The target is a GTP cyclohydrolase from Streptococcaceae, possibly a single domain of it: MAFEQTNGRYASFGVVTSLPGEVIDSFWYVIDHYLKGVIPLKSVIRFSIKNRRGKITLVFSQEGYKNVLAVDLSSRFDPFYPSTILVMDKQGKETITLPDEVTLL

The starting binder is a nanobody: QVQLQESGGGSVQAGGSLRLSCVASGSISDIYIVDWYRQAPGKQRELVAGIFPSGLAVYGDFVKGRFTISRDNAKNTVYLQMDSLKPEDTAVYYCAAKRDGVTGLSDAYWGHGTQVTVSS

In silico complex, binder last:
């Protein structure tokens, strides 16, 4: 099971420069309180950033899993934000990243 | 210890609305996150919604904007407003509370559940 032994948490350059810190923190809150220990997480999980009534909604998914969570944030949506975020676990190194950054990691 | 009491369930026709309540009592200062789960006969229990003290809300994908979770800390009560109900929403709805630092379901406090029945 991925995400069970956390040895460090990181955000890629693309994520840090394109999203507010409070939005980045929300990924960890969601993982820790609603995903980890609740469903069997794979080593790569996906969030979509959606516009709902001018605010950000994060939508969780992962390959081969039917359950999807939506997280409503108070943060204003910006169309220049990335539409997709990946969160990856490599032996306890947990990294929030953009899809086009995965091959550079 | 914490006790949770659900109320507001019942029978409605498709397209109708219900408002569920979860009232917490006991050593409630430990409560951090409050969730609603549901379980239909023959199906796995699934998350409906959850709410943090800040008001940050989480919803299962099947909700699709039809339900709204809210929290009244002064009354130690969490609400689930359910609109546009479908027969597929028929289930027993459970309130669950988690302490700060608890992840997953193993150490959550659970209510006894309230039946929601949606007829076509």
């Amino acid at each position: 099971m991925a995400f069970e032994q956390t040895n460090g948490r990181y955000a890629s350059f693309g994520v840090v420069t394109s999203l507010p810190g409070e939005v980045i923190d929300s990924f960890w809150y969601v993982i820790d309180h609603y995903l980890k220990g609740v469903i069997p997480l794979k080593s790569v999980i996906r969030f979509s950033i959606k516009n709902r009534r001018g605010k950000i909604t994060l939508v969780f998914s992962q390959e081969g899993y039917k359950n999807v969570l939506a997280v409503d944030l108070s943060s204003r949506f910006d169309p220049f934000y990335p539409s997709t975020i990946l969160v990856m676990d490599k032996q306890g190194k947990e990294t929030i990243t953009l899809p086009d950054e995965v091959t550079l990691l | 210890q914490v006790q949770l009491q659900e109320s507001g369930g019942g029978s409605v026709q498709a397209g109708g609305s219900l408002r569920l309540s979860c009232v917490a009592s006991g050593s409630i200062s430990d409560i951090y996150i409050v969730d609603w789960y549901r379980q239909a006969p023959g199906k796995q229990r699934e998350l409906v919604a959850g709410i943090f003290p800040s008001g940050l809300a989480v919803y299962g994908d099947f909700v699709k904007g039809r339900f709204t979770i809210s929290r009244d800390n002064a009354k130690n009560t969490v609400y689930l407003q359910m609109d546009s109900l479908k027969p597929e929403d028929t289930a027993v709805y459970y309130c669950a509370a988690k302490r700060d630092g608890v992840t997953g379901l193993s150490d959550a406090y659970w209510g006894h559940g309230t039946q929601v029945t949606v007829s076509s």

Residues are numbered sequentially along each chain, rather than by an antibody scheme. The site on the target includes a helical stretch bearing Asp32, His33 and Tyr34, and a strand running from Leu69 to Leu73. The starting nanobody gathers around His33 and Tyr34, using all three CDR loops and the framework residue Leu47.

All structures and binding effects here are model predictions, and experiments might tell a different story. Each variant is compared with the reference, the best design up to that point.

## D35G and L56P

The binder's Asp35, in CDR1, hydrogen bonds to the target's Tyr34, while Leu56 in CDR2 has no steady partner. Predicted affinity for the D35G/L56P variant goes down.

The model cannot place it reliably, so there are no new contacts to inspect. Glycine has no side chain to make the hydrogen bond, and proline restricts the backbone. Either could be responsible.

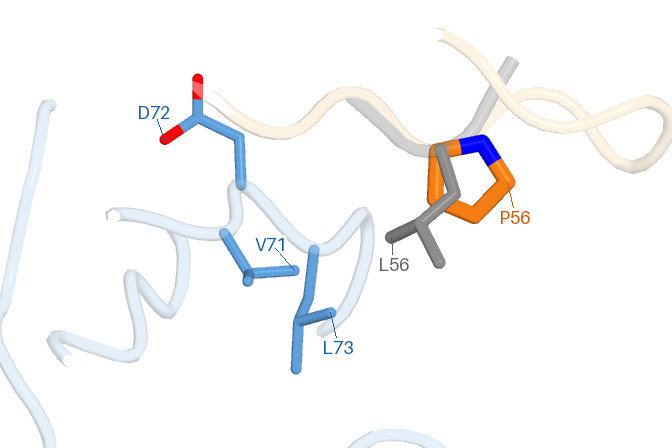
L56P on the earlier pose near Val71, Asp72 and Leu73, with the old side chain gray, the new one orange and target residues blue. Dashes in these pictures mark polar contacts in a single prediction; a bond that most other predictions lack is treated as absent in the text.

## G50I and T103D

Gly50 in CDR2 grazes the target's Tyr34, and Thr103 in CDR3 rests against its Asp32. In silico, G50I with T103D should lower affinity.

No dependable pose emerges. Isoleucine may crowd Tyr34, and the new aspartate could be repelled by the target's like-charged Asp32.

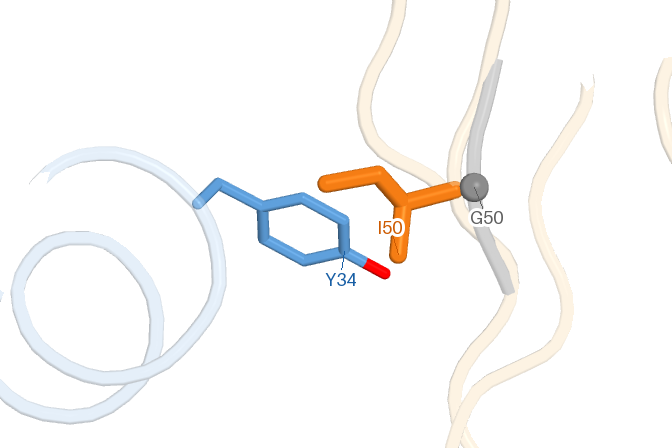
G50I on the earlier pose, beside the target's Tyr34.

## A57G and V58P

In CDR2, Ala57 brushes the target's Asp72 and Val58 leans on its Tyr34. In terms of predicted binding, A57G with V58P is a step backward from the reference.

The binding mode becomes uncertain. Glycine loosens a backbone and proline removes a backbone hydrogen bond donor, so both may be poorly suited to a segment lying beside a target strand.

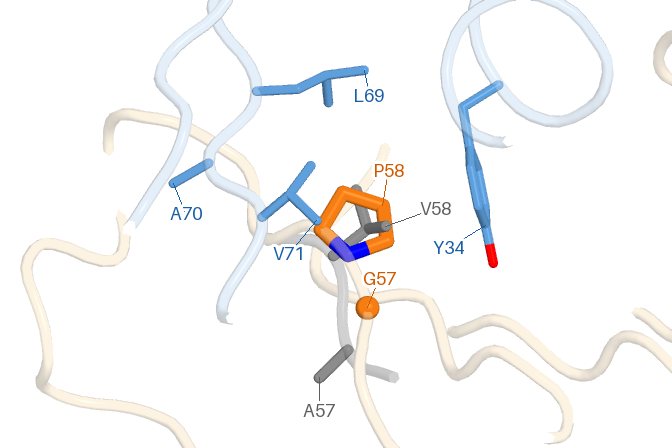
V58P and A57G on the earlier pose, with the target's Tyr34, Leu69, Ala70 and Val71.

## L56Y and D100L

Neither Leu56 in CDR2 nor Asp100 in CDR3 touches the target consistently. Carrying L56Y and D100L, the binder is predicted to be impaired in binding.

The variant has no convincing placement, and the contacts do not explain why. Positions without a steady partner are not necessarily free to change.

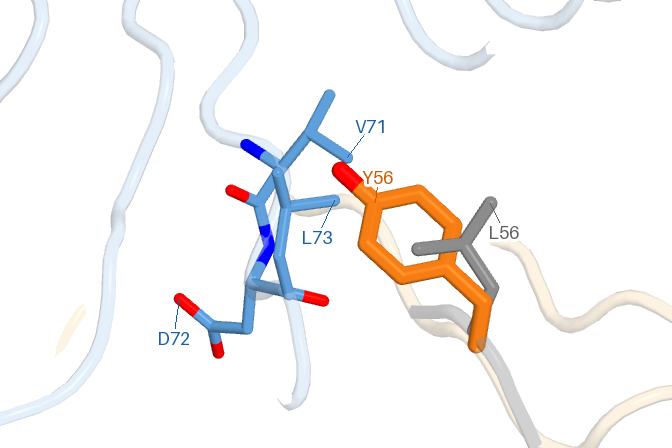
L56Y on the earlier pose, near the target's Val71, Asp72 and Leu73.

## Y32W and D35G

In CDR1, Tyr32 lies against the target's His33, and Asp35 bonds to its Tyr34. Predicted affinity for the Y32W/D35G variant falls.

The model finds no pose it trusts. Both variants with D35G have lost ground, which suggests that the hydrogen bond matters, although each has a second substitution that could share the blame.

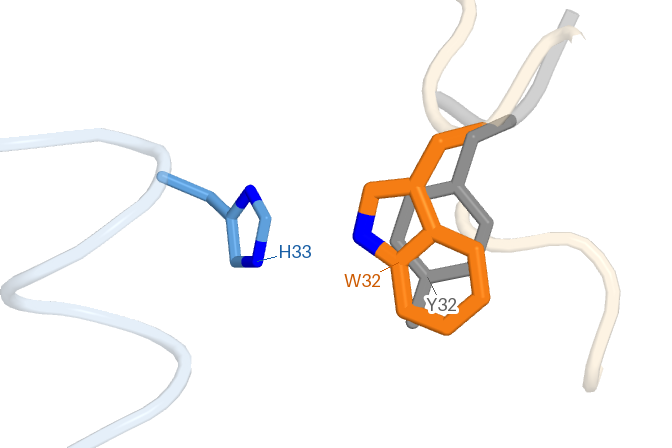
Y32W on the earlier pose, beside the target's His33.

## I33S and Y59L

The binder's Ile33 sits against the target's His33, while Tyr59 in CDR2 lightly touches Ala70 and Asp72 on the target strand. In silico, I33S with Y59L should weaken binding.

The complex is left poorly defined. Serine offers the histidine ring much less nonpolar surface, and leucine lacks tyrosine's flat face, so packing may suffer at both places.

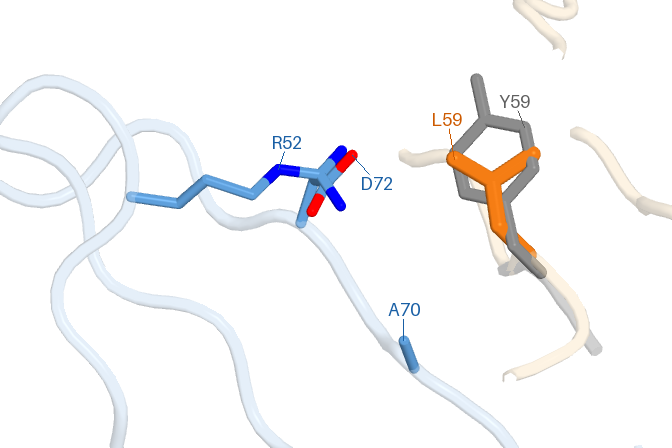
Y59L on the earlier pose, with the target's Arg52, Ala70 and Asp72.

## F52V and Y59V

Phe52 in CDR2 contacts both His33 and Tyr34 of the target, and Tyr59 skims its strand. For predicted binding, F52V with Y59V is a setback.

No clear docking position remains. Two aromatic rings give way to short, branched side chains, and valine at 52 probably cannot span both target rings.

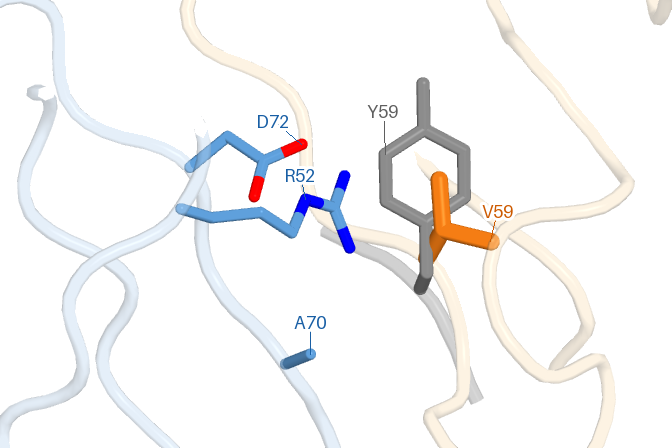
Y59V on the earlier pose, with the target's Arg52, Ala70 and Asp72.

## I33M and A57K

Ile33 contacts the target's His33, and Ala57 just reaches its Asp72. With I33M and A57K, the binder is expected to bind less well than the reference.

Lysine near an aspartate might promise a salt bridge, but no reliable pose supports one. Its length may be awkward here, or flexible methionine may support His33 less well than isoleucine does.

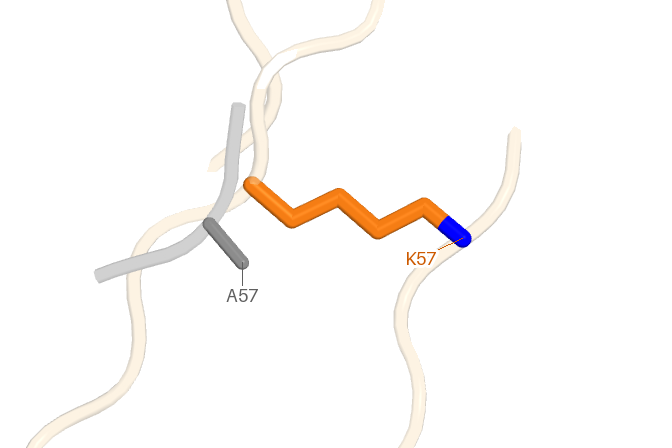
A57K, with no target residue close enough to draw.

## A57S and K98R

Ala57 makes glancing contact with the target's Asp72, and Lys98 in CDR3 hydrogen bonds to the backbone of its His33. Predicted affinity for the A57S/K98R variant goes up, and it becomes the reference.

Arg98 keeps the bond to His33, while Ser57 forms a backbone-to-backbone hydrogen bond with Asp72. Nearby, the binder's Tyr59 now pairs its backbone with the target's Ala70. CDR2 appears to have settled alongside the target strand, as neighboring strands do in a sheet. Serine's hydroxyl does not make these bonds, so any help from it is probably indirect, and arginine may equally deserve credit.

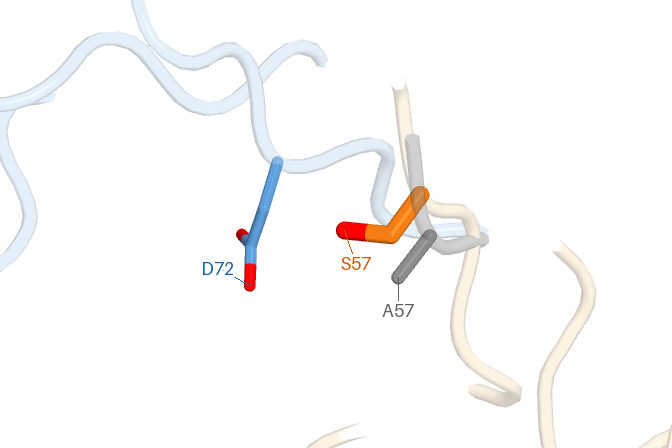
A57S beside the target's Asp72.

## Y59M and T103W

In the new reference, Tyr59 has that backbone bond to the target's Ala70 and also rests on its Asp72. Thr103 only grazes the target's Asp32. In silico, Y59M with T103W should lower affinity.

The pose shifts. Met59 pairs its backbone with Asp72 instead, and Trp103 lies against the target's Arg9 and Trp28. The binder's Val48 and Gly50 gain backbone hydrogen bonds to the target's Tyr34 and Tyr29, respectively, and its Asp61 forms a salt bridge with the target's Arg52. These gains may fail to repay the loss of the earlier strand alignment: new contacts alone do not make a better design.

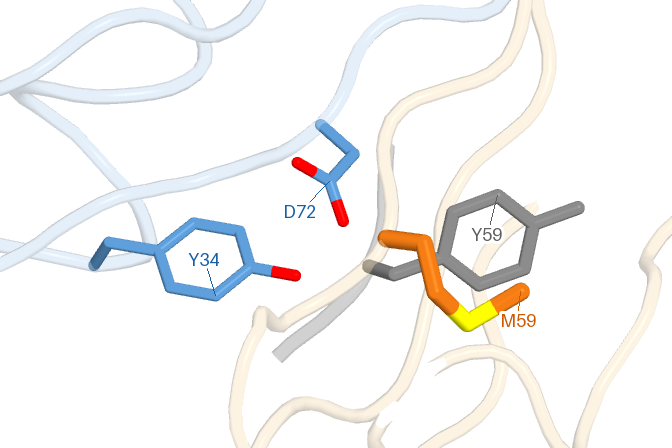
Y59M with the target's Tyr34 and Asp72, the old binder laid onto the new pose.

## Y32Q and S57L

Tyr32 now only brushes the target's His33, and Ser57 holds the backbone bond to its Asp72. In terms of predicted binding, Y32Q with S57L is a loss relative to the reference.

The model loses confidence in the placement. Leucine can make the same backbone bond in principle, but its bulk may hinder the approach. Losing the ring at 32 could also contribute.

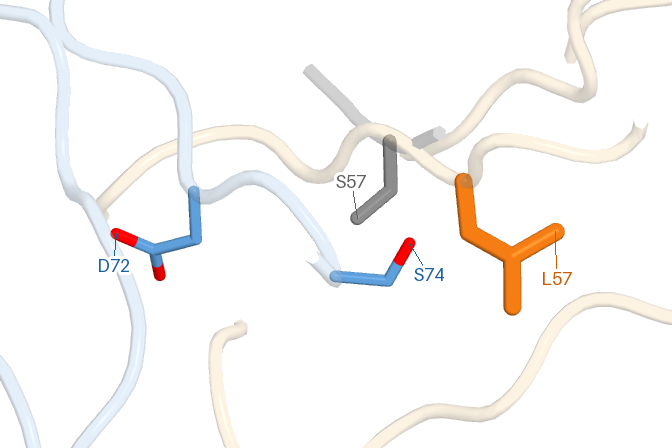
S57L near the target's Asp72 and Ser74.

## Y32P and D35N

Tyr32 lightly touches the target's His33, while Asp35 both bonds to and nestles against its Tyr34. Carrying Y32P and D35N, the binder is predicted to be severely impaired.

No credible pose is found. Asparagine resembles aspartate in shape but lacks its charge, and may accept the hydrogen bond less strongly. Proline could also distort CDR1, so the charge is not proven essential.

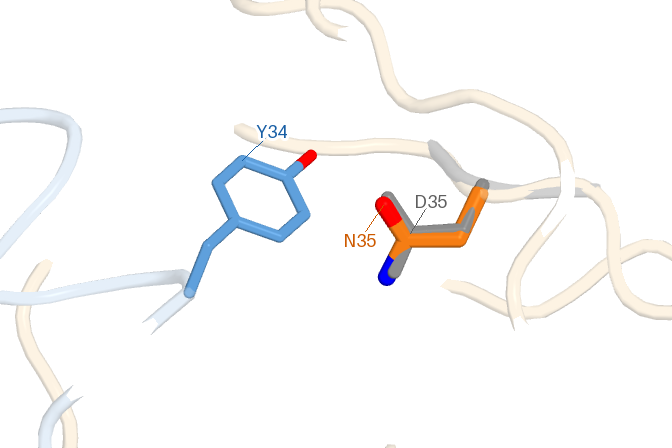
D35N on the earlier pose, beside the target's Tyr34.

## F52W and R98I

Phe52 now sits among the target's Tyr29, His33 and Tyr34, and Arg98 bonds to the His33 backbone. Predicted affinity for the F52W/R98I variant drops sharply.

Its position on the target is unresolved. Isoleucine's side chain cannot donate a hydrogen bond, and tryptophan may be too large for the aromatic cluster. Together with the valine variant, this hints that phenylalanine is a good size for position 52.

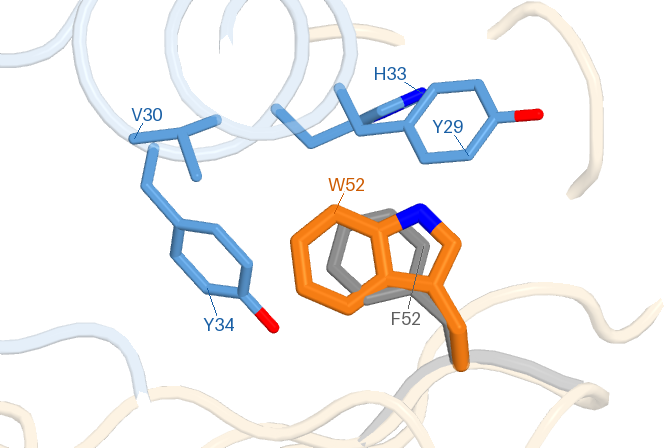
F52W on the earlier pose, among the target's Tyr29, Val30, His33 and Tyr34.

## S57N and R98K

Ser57 and Arg98 bond to the target backbone at Asp72 and His33, respectively. In silico, S57N with R98K should reduce affinity.

The variant cannot be docked with confidence. Asparagine may be too big at 57, or returning to lysine may surrender an advantage of arginine's broader hydrogen bonding group. With both positions changing again, their roles remain entangled.

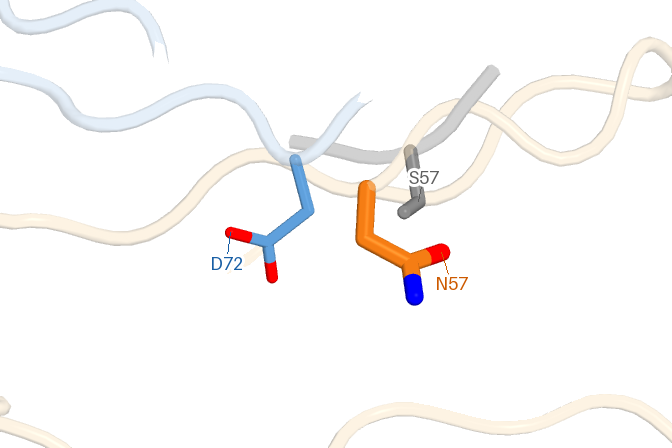
S57N beside the target's Asp72.

## G101L and T103P

In CDR3, Gly101 has no lasting target contact, and Thr103 skims the target's Asp32. For predicted binding, G101L with T103P is a step down.

The pose is uncertain, and such sparse contacts explain little. Removing glycine and adding proline both narrow the shapes a loop can take, which might displace the binder's nearby Arg98.

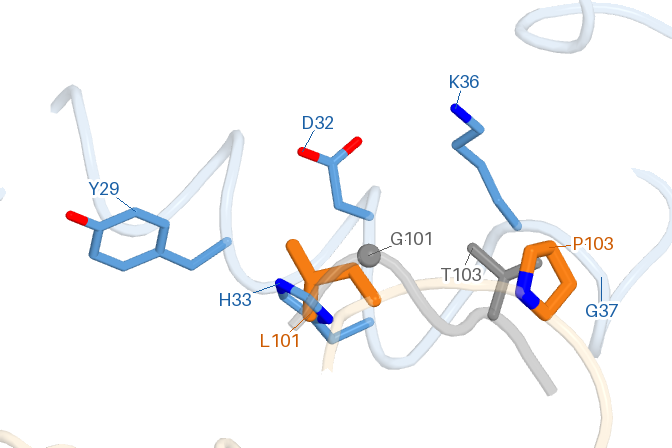
G101L and T103P on the earlier pose, with the target's Tyr29, Asp32, His33, Lys36 and Gly37.

## S54G and L56M

In CDR2, Ser54 has no steady partner, while Leu56 by now rests against the target's Ser26 and Leu73. Carrying S54G and L56M, the binder is predicted to be greatly improved, and it becomes the reference.

Met56 keeps those contacts and also reaches the target's Tyr29, Val30 and Val71. Its flexible, unbranched side chain seems to fit the largely nonpolar space between helix and strand, which rigid proline and tyrosine may have been unable to do. Gly54 has no steady contact, but could help the loop turn, so the gain belongs to the pair.

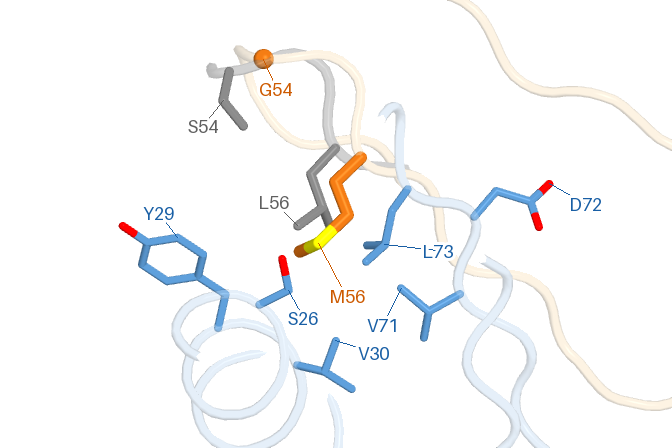
L56M and S54G with the target's Ser26, Tyr29, Val30, Val71, Asp72 and Leu73.

## The resulting design

The best design overall carries S54G, L56M, A57S and K98R: QVQLQESGGGSVQAGGSLRLSCVASGSISDIYIVDWYRQAPGKQRELVAGIFPGGMSVYGDFVKGRFTISRDNAKNTVYLQMDSLKPEDTAVYYCAARRDGVTGLSDAYWGHGTQVTVSS

It is predicted to bind far better than the starting nanobody, with moderate confidence in the modelled interface.

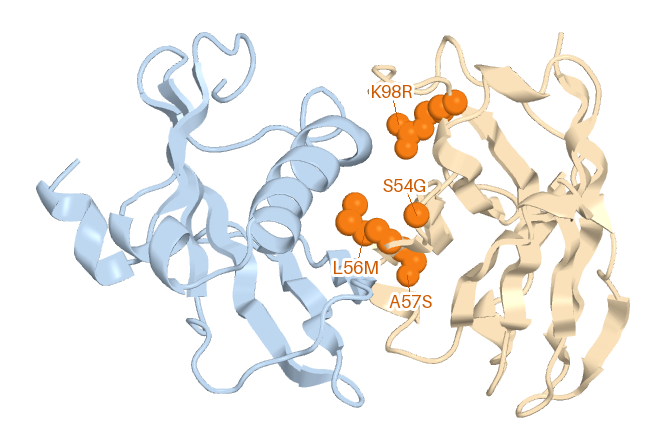
The final complex, with the target pale blue, the binder pale orange and the side chains that differ from the start as orange spheres.

## What this target wants

The predictions favor a binder that surrounds the target's His33 and Tyr34. On the binder, that means aromatic Tyr32 and Phe52, nonpolar Ile33, Leu47 and Val58, a hydrogen bond acceptor such as Asp35 for Tyr34, and a long donor such as Arg98 for the His33 backbone.

They also favor backbone pairing along the target strand, with the binder's Ser57, Tyr59 and Asp61 meeting Asp72, Ala70 and Val68, respectively. Position 57 seems to suit a small side chain, though not glycine, and 59 fares best as tyrosine. A flexible, nonpolar methionine at 56, accompanied by glycine at 54, fills the space between helix and strand.

The changes to avoid appear to be prolines in these loops, bulk at 50 or 57, resizing Phe52, and losing the hydrogen bonds from 35 and 98. Since every substitution came with a partner, these preferences for individual positions remain inferences.